The target is an acyl carrier protein from Burkholderiaceae. Its site centres on a strand, L39 to I41, flanked by nonpolar loop residues such as F6, V7, I42, L45 and L52, with acidic helical patches at E33, E35 and E50.

Target sequence: MAAPSFVYTISCVAKTLGEPEDWLDELASMNLEPEDGCLGIIDDLDVRAEQLVSITAFTDSGIEALKELVAEVKRQSGGTGSAG

Starting minibinder, 94 residues: SARRRVLMIIEKQFMGIVRYLRKEIGEEAYERIRRRAERILERLRAAPEASEELMDELEELLEELVREAGGNPIAIKLLKNFLALKEIYLRLPN

The binder meets the site mainly through helix 1, which carries R5, I9, Q13, R19 and Y20, and helix 4, which carries I74, N81, A84, L85 and I88. All structures and effects on binding described here are computed, not measured. Each candidate makes one swap in the best design so far and is compared with it.

The first candidate, R19K, scores about level with the start. On binder helix 1, arginine forms salt bridges with target E33 and E35 and rests against P34 and E35. Lysine keeps the charge but only the P34 contact, and binder N81 loses its hydrogen bond to the backbone of target I42. A positive charge near the glutamates may be enough to compensate. The swap is not kept.

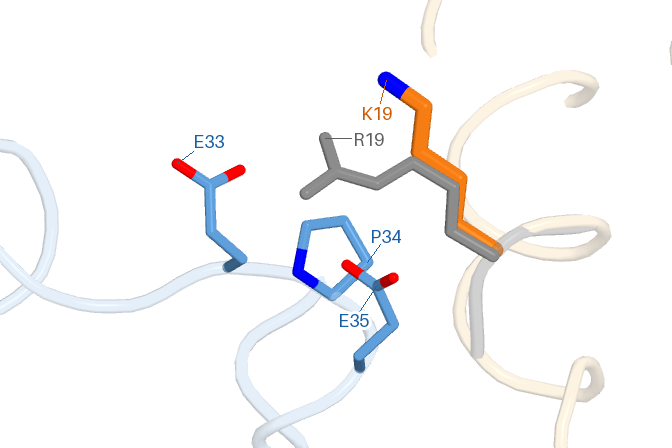
R19K beside target E33, P34 and E35, with the old side chain gray, the new one orange and target residues blue. The close-ups each come from a single predicted structure, whose polar contacts are dashed; a bond that most other predictions lack is treated as absent in the text.

R5A is predicted to impair binding. The arginine, near the start of helix 1, hydrogen-bonds to the backbone of target A49, E50 and L52. An alanine side chain cannot do this, which may explain the drop, but the candidate's placement on the target is too uncertain to describe its contacts. R5 stays.

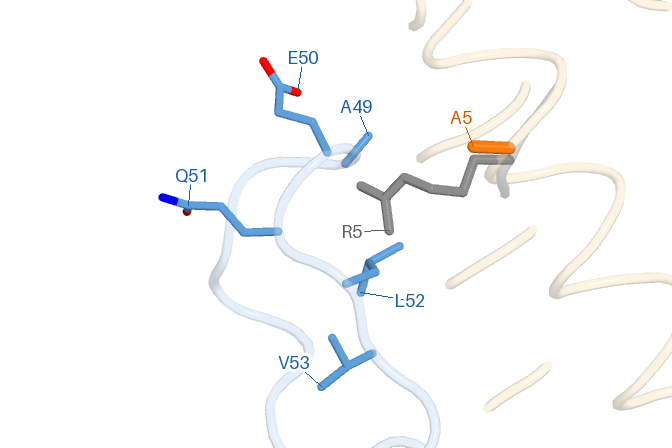
R5A with the target stretch from A49 to V53.

K77F scores above the start. The lysine on helix 4 has no consistent partner, whereas phenylalanine lies against target V7 and I41. The ring probably helps by covering nonpolar surface that suits a charged side chain poorly. K77F is carried forward.

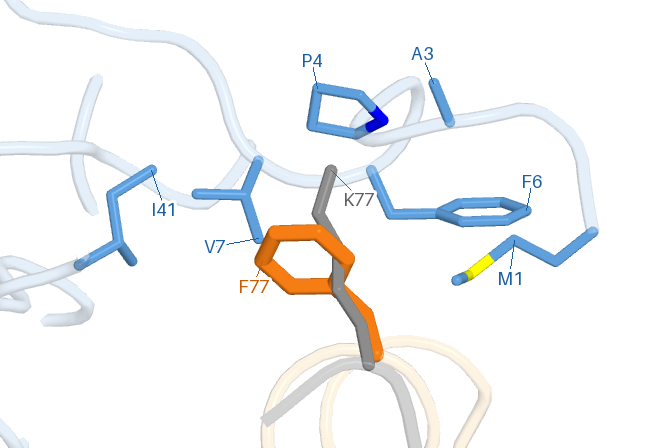
K77F among target A3, P4, F6, V7 and I41.

For G16D, the predicted effect is neutral. Glycine on helix 1 only grazes target P34 and L39. Aspartate contacts P34 and hydrogen-bonds to the backbone of target G40, while binder R19 stops packing against target E33 and binder L85 reaches target L45. These changes may offset each other, and the swap is not adopted.

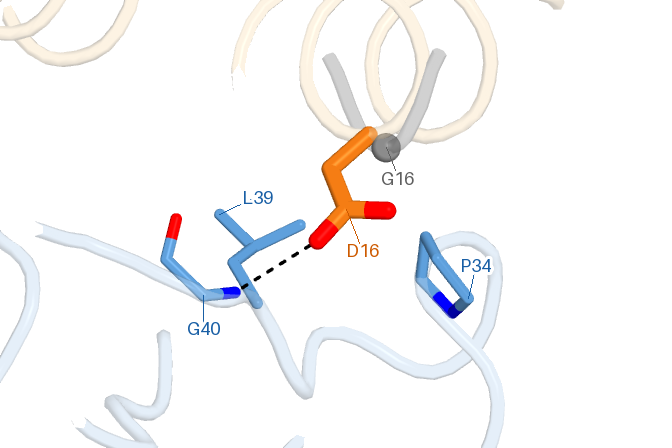
G16D next to target P34, L39 and G40.

Y20I scores below the best design so far. The helix 1 tyrosine lies across target G37, L39 and T59, and isoleucine reaches these too, plus P34. Elsewhere, binder I74 trades target T59 for P4, and binder I88 leaves target L52. The local contacts do not explain the decline, though a branched side chain may fit less well than a flat ring. Y20 is retained.

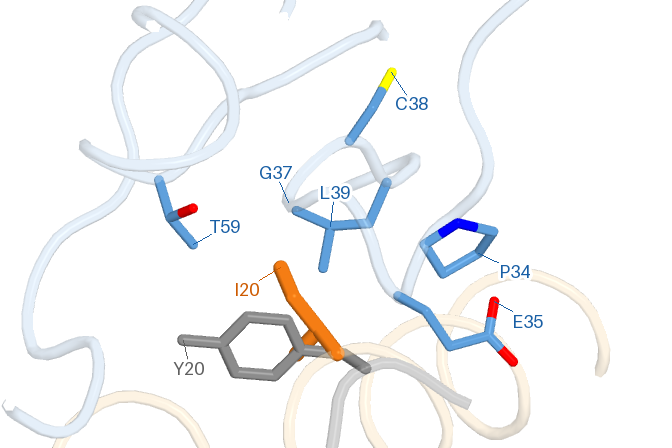
Y20I with target P34, G37, L39 and T59.

I74L leaves predicted binding essentially unchanged. Isoleucine on helix 4 touches target F6 and T59, while leucine touches V7 instead. One nonpolar contact seems to substitute for another at equal side-chain size, and I74 remains.

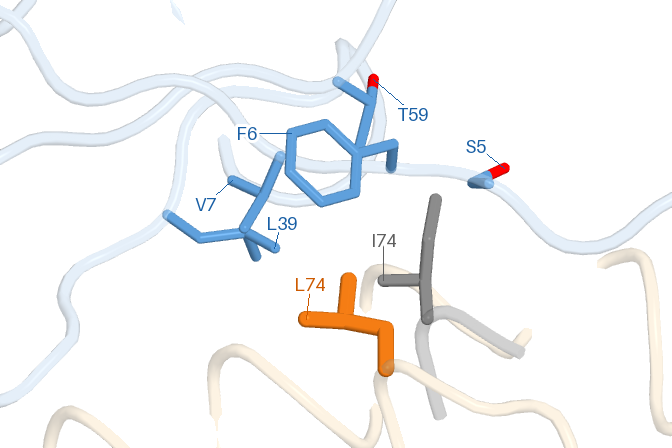
I74L near target F6, V7, L39 and T59.

The predicted effect of V6M is negative. Valine on helix 1 sits at the fringe of target A49 and L52. Methionine makes fuller contact with L52, but binder A2 loses its contact with target E50. The longer side chain may nudge this end of the helix out of place, and the swap is dropped.

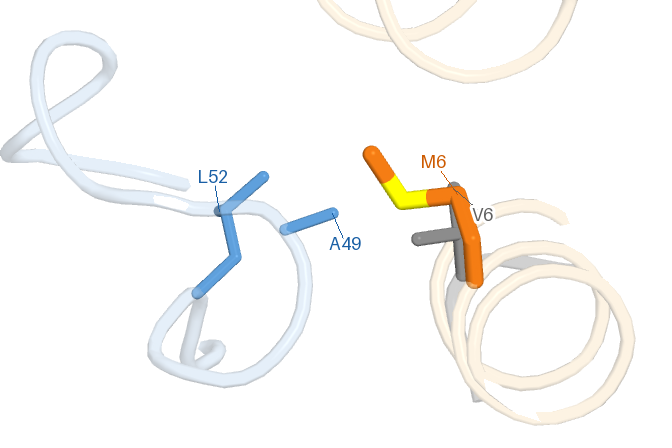
V6M beside target A49 and L52.

I9N scores far below the best design so far. Both side chains reach from helix 1 to target L52, and binder N81 even gains contact with target I41, so lost partners do not account for the fall. The likely cost is chemical: a polar amide now faces a leucine side chain that cannot satisfy its hydrogen bonds. I9 stays.

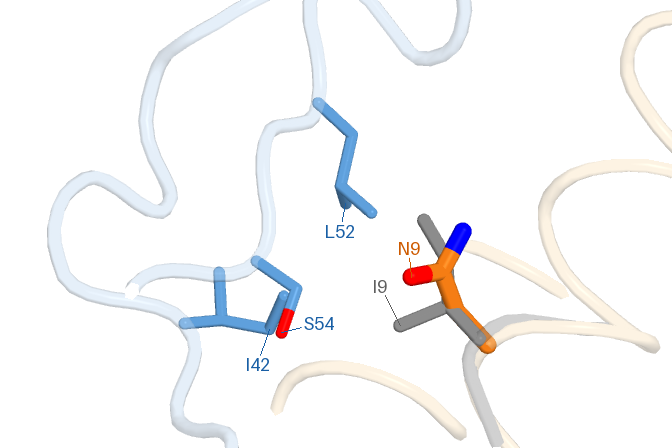
I9N with target I42, L52 and S54.

L78F is predicted to improve binding greatly. Leucine on helix 4 hardly reaches target L39 and I41, whereas phenylalanine packs against both. Binder Q13 also settles against target G40 and I41, although binder R19 loses packing with target E33 and binder N81 loses its bond to the target I42 backbone. The larger ring appears to fill a gap over the hydrophobic strand. L78F joins K77F in the best design so far.

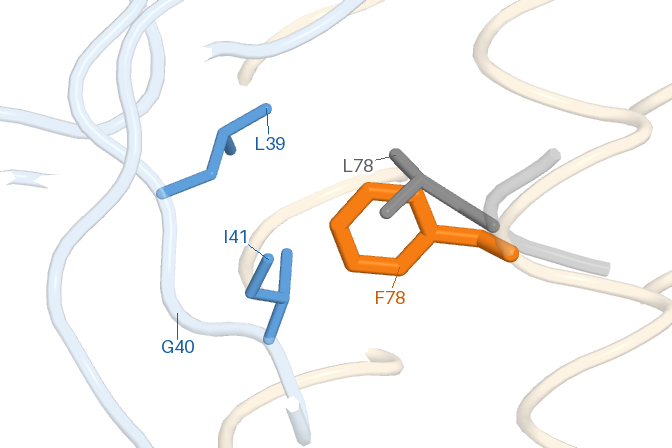
L78F at the target strand of L39, G40 and I41.

G16W has a negative predicted effect. Where glycine offers almost no contact, tryptophan meets target P34, G40 and S54. Its neighbours rearrange: binder Q13 exchanges packing on target G40 for a backbone hydrogen bond and reaches target I42, and binder L85 moves from I42 to target L45. The bulky ring may force a poorer overall fit despite its added contacts, and it is not kept.

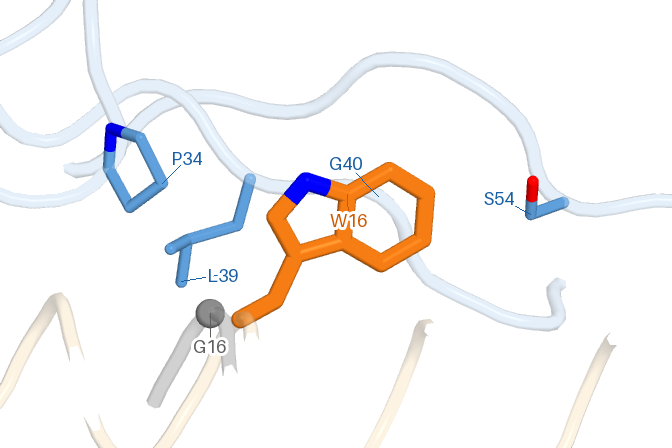
G16W among target P34, L39, G40 and S54.

R19M is predicted to impair binding. Methionine still touches target P34 but cannot form arginine's salt bridges with E33 and E35. Lysine likewise touches only P34 yet carries no penalty in the starting design, which suggests that positive charge is what matters beside this acidic patch. R19 is retained.

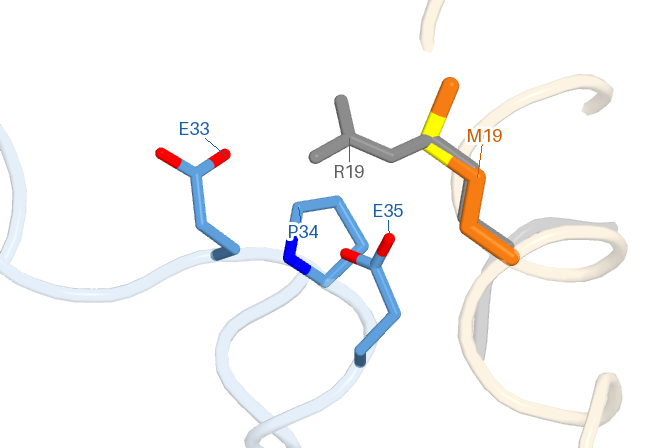
R19M beside target E33, P34 and E35.

G16D, now made in the K77F+L78F design, scores above the best design so far. Aspartate again contacts target P34 and bonds to the G40 backbone, and this time it also packs against L39, which glycine only brushes. Binder Q13 switches from packing on target G40 to hydrogen-bonding with its backbone. Since the same swap is neutral before L78F, F78 may seat the binder so that aspartate fits better. The design moves on as G16D+K77F+L78F.

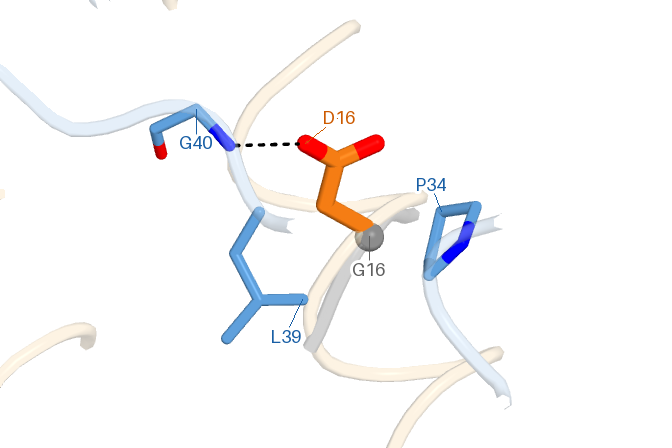
G16D in the K77F+L78F design, with target P34, L39 and G40.

Repeated on this background, R5A makes no appreciable difference to predicted binding. Here arginine packs against and bonds to target E50 alone, and alanine has no lasting contact. The contrast with the starting design may reflect this smaller role for arginine, along with firmer support elsewhere. R5 stays in place.

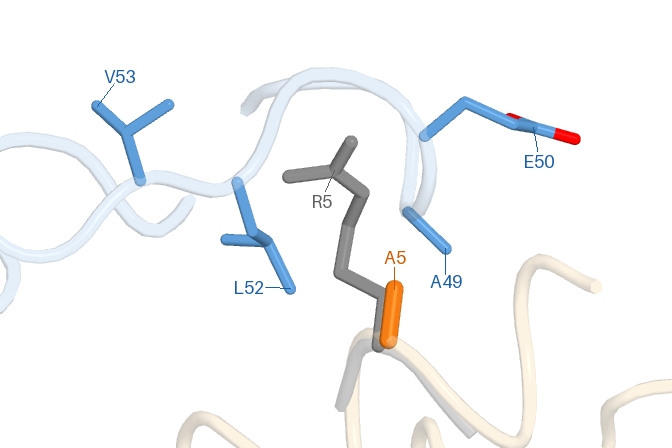
R5A near target A49, E50, L52 and V53.

For I74F, the predicted effect is strongly negative. Isoleucine in this design sits against target F6, V7 and T59. Phenylalanine keeps F6 and V7 but exchanges T59 for L39, and binder F78 loses target I41. A ring one helical turn from F78 plausibly disturbs its packing on the strand. The swap is dropped.

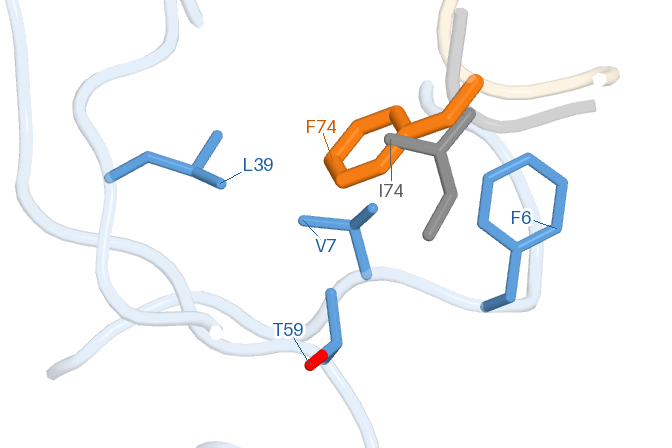
I74F among target F6, V7, L39 and T59.

Y20I, tried in the G16D+K77F+L78F design, again scores below the best design so far. Isoleucine keeps tyrosine's contacts with target P34, G37 and L39 but misses T59. Binder E24, N72 and P73 gain contacts along target A3 to S5, while binder R5 loses its bond to target E50, and binder D16 and P73 leave target P34 and F6, respectively. Both Y20I candidates shift distant contacts, suggesting that the ring helps set the binder's position. Y20 remains.

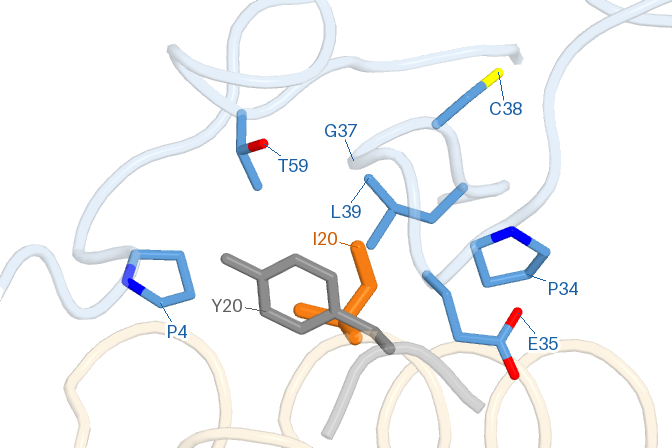
Y20I with target P4, P34, G37, L39 and T59.

I74Y is predicted to impair binding severely. Tyrosine retains isoleucine's contacts with target F6, V7 and T59, adds S5 and hydrogen-bonds to the D60 backbone. However, binder Q13 loses its bond to target G40, binder P73 leaves target F6, and binder F78 again loses target I41. That last loss is shared with I74F, pointing to ring bulk as the likely problem. I74 is kept.

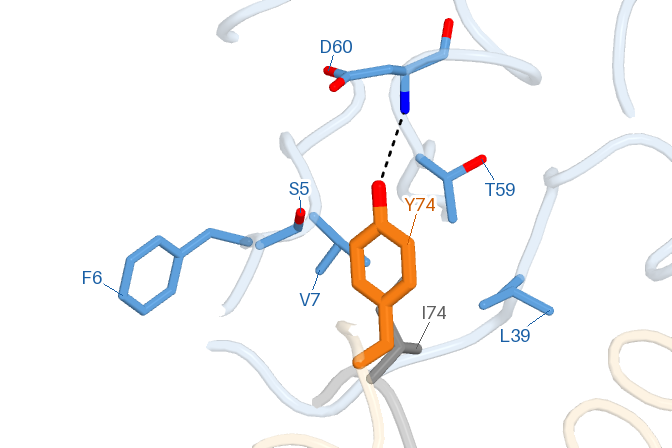
I74Y among target S5, F6, V7, T59 and D60.

The best design overall is G16D+K77F+L78F. It scores far above the start, and its interface is predicted with confidence.

Final sequence: SARRRVLMIIEKQFMDIVRYLRKEIGEEAYERIRRRAERILERLRAAPEASEELMDELEELLEELVREAGGNPIAIFFLKNFLALKEIYLRLPN

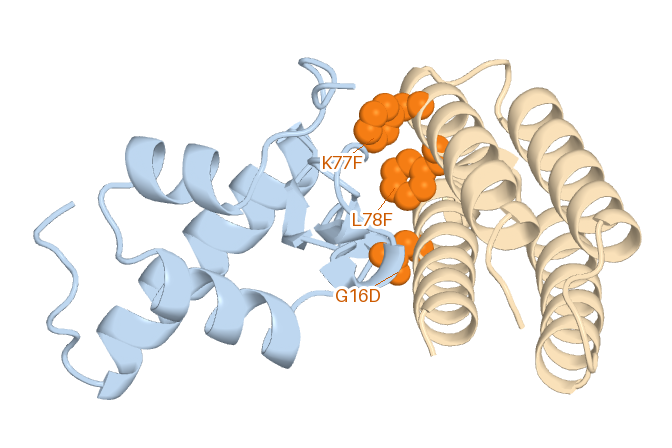
The final complex, with the target pale blue, the binder pale orange and the side chains of D16, F77 and F78 as orange spheres.

Against this target, the predictions favor a binder that covers the strand's nonpolar side chains and hydrogen-bonds to its backbone. On helix 4, that means phenylalanine at 78 over target L39 and I41, phenylalanine at 77 between target I41 and the N-terminal loop, and isoleucine or leucine at 74. Binder A84, L85 and I88 extend the packing over target I42, L45 and L52, though no swap tests them.

On helix 1, the predictions favor nonpolar I9 against target L52, a positive charge at 19 beside target E33 and E35, and tyrosine at 20. With F78 present, they also favor aspartate at 16, which joins Q13 in bonding to the target G40 backbone. Binder R5 matters in the starting design but appears dispensable in the final one. The swaps to avoid most are an aromatic ring at 74 and polar asparagine at 9, followed by tryptophan at 16, methionine at 6 or 19, and isoleucine at 20.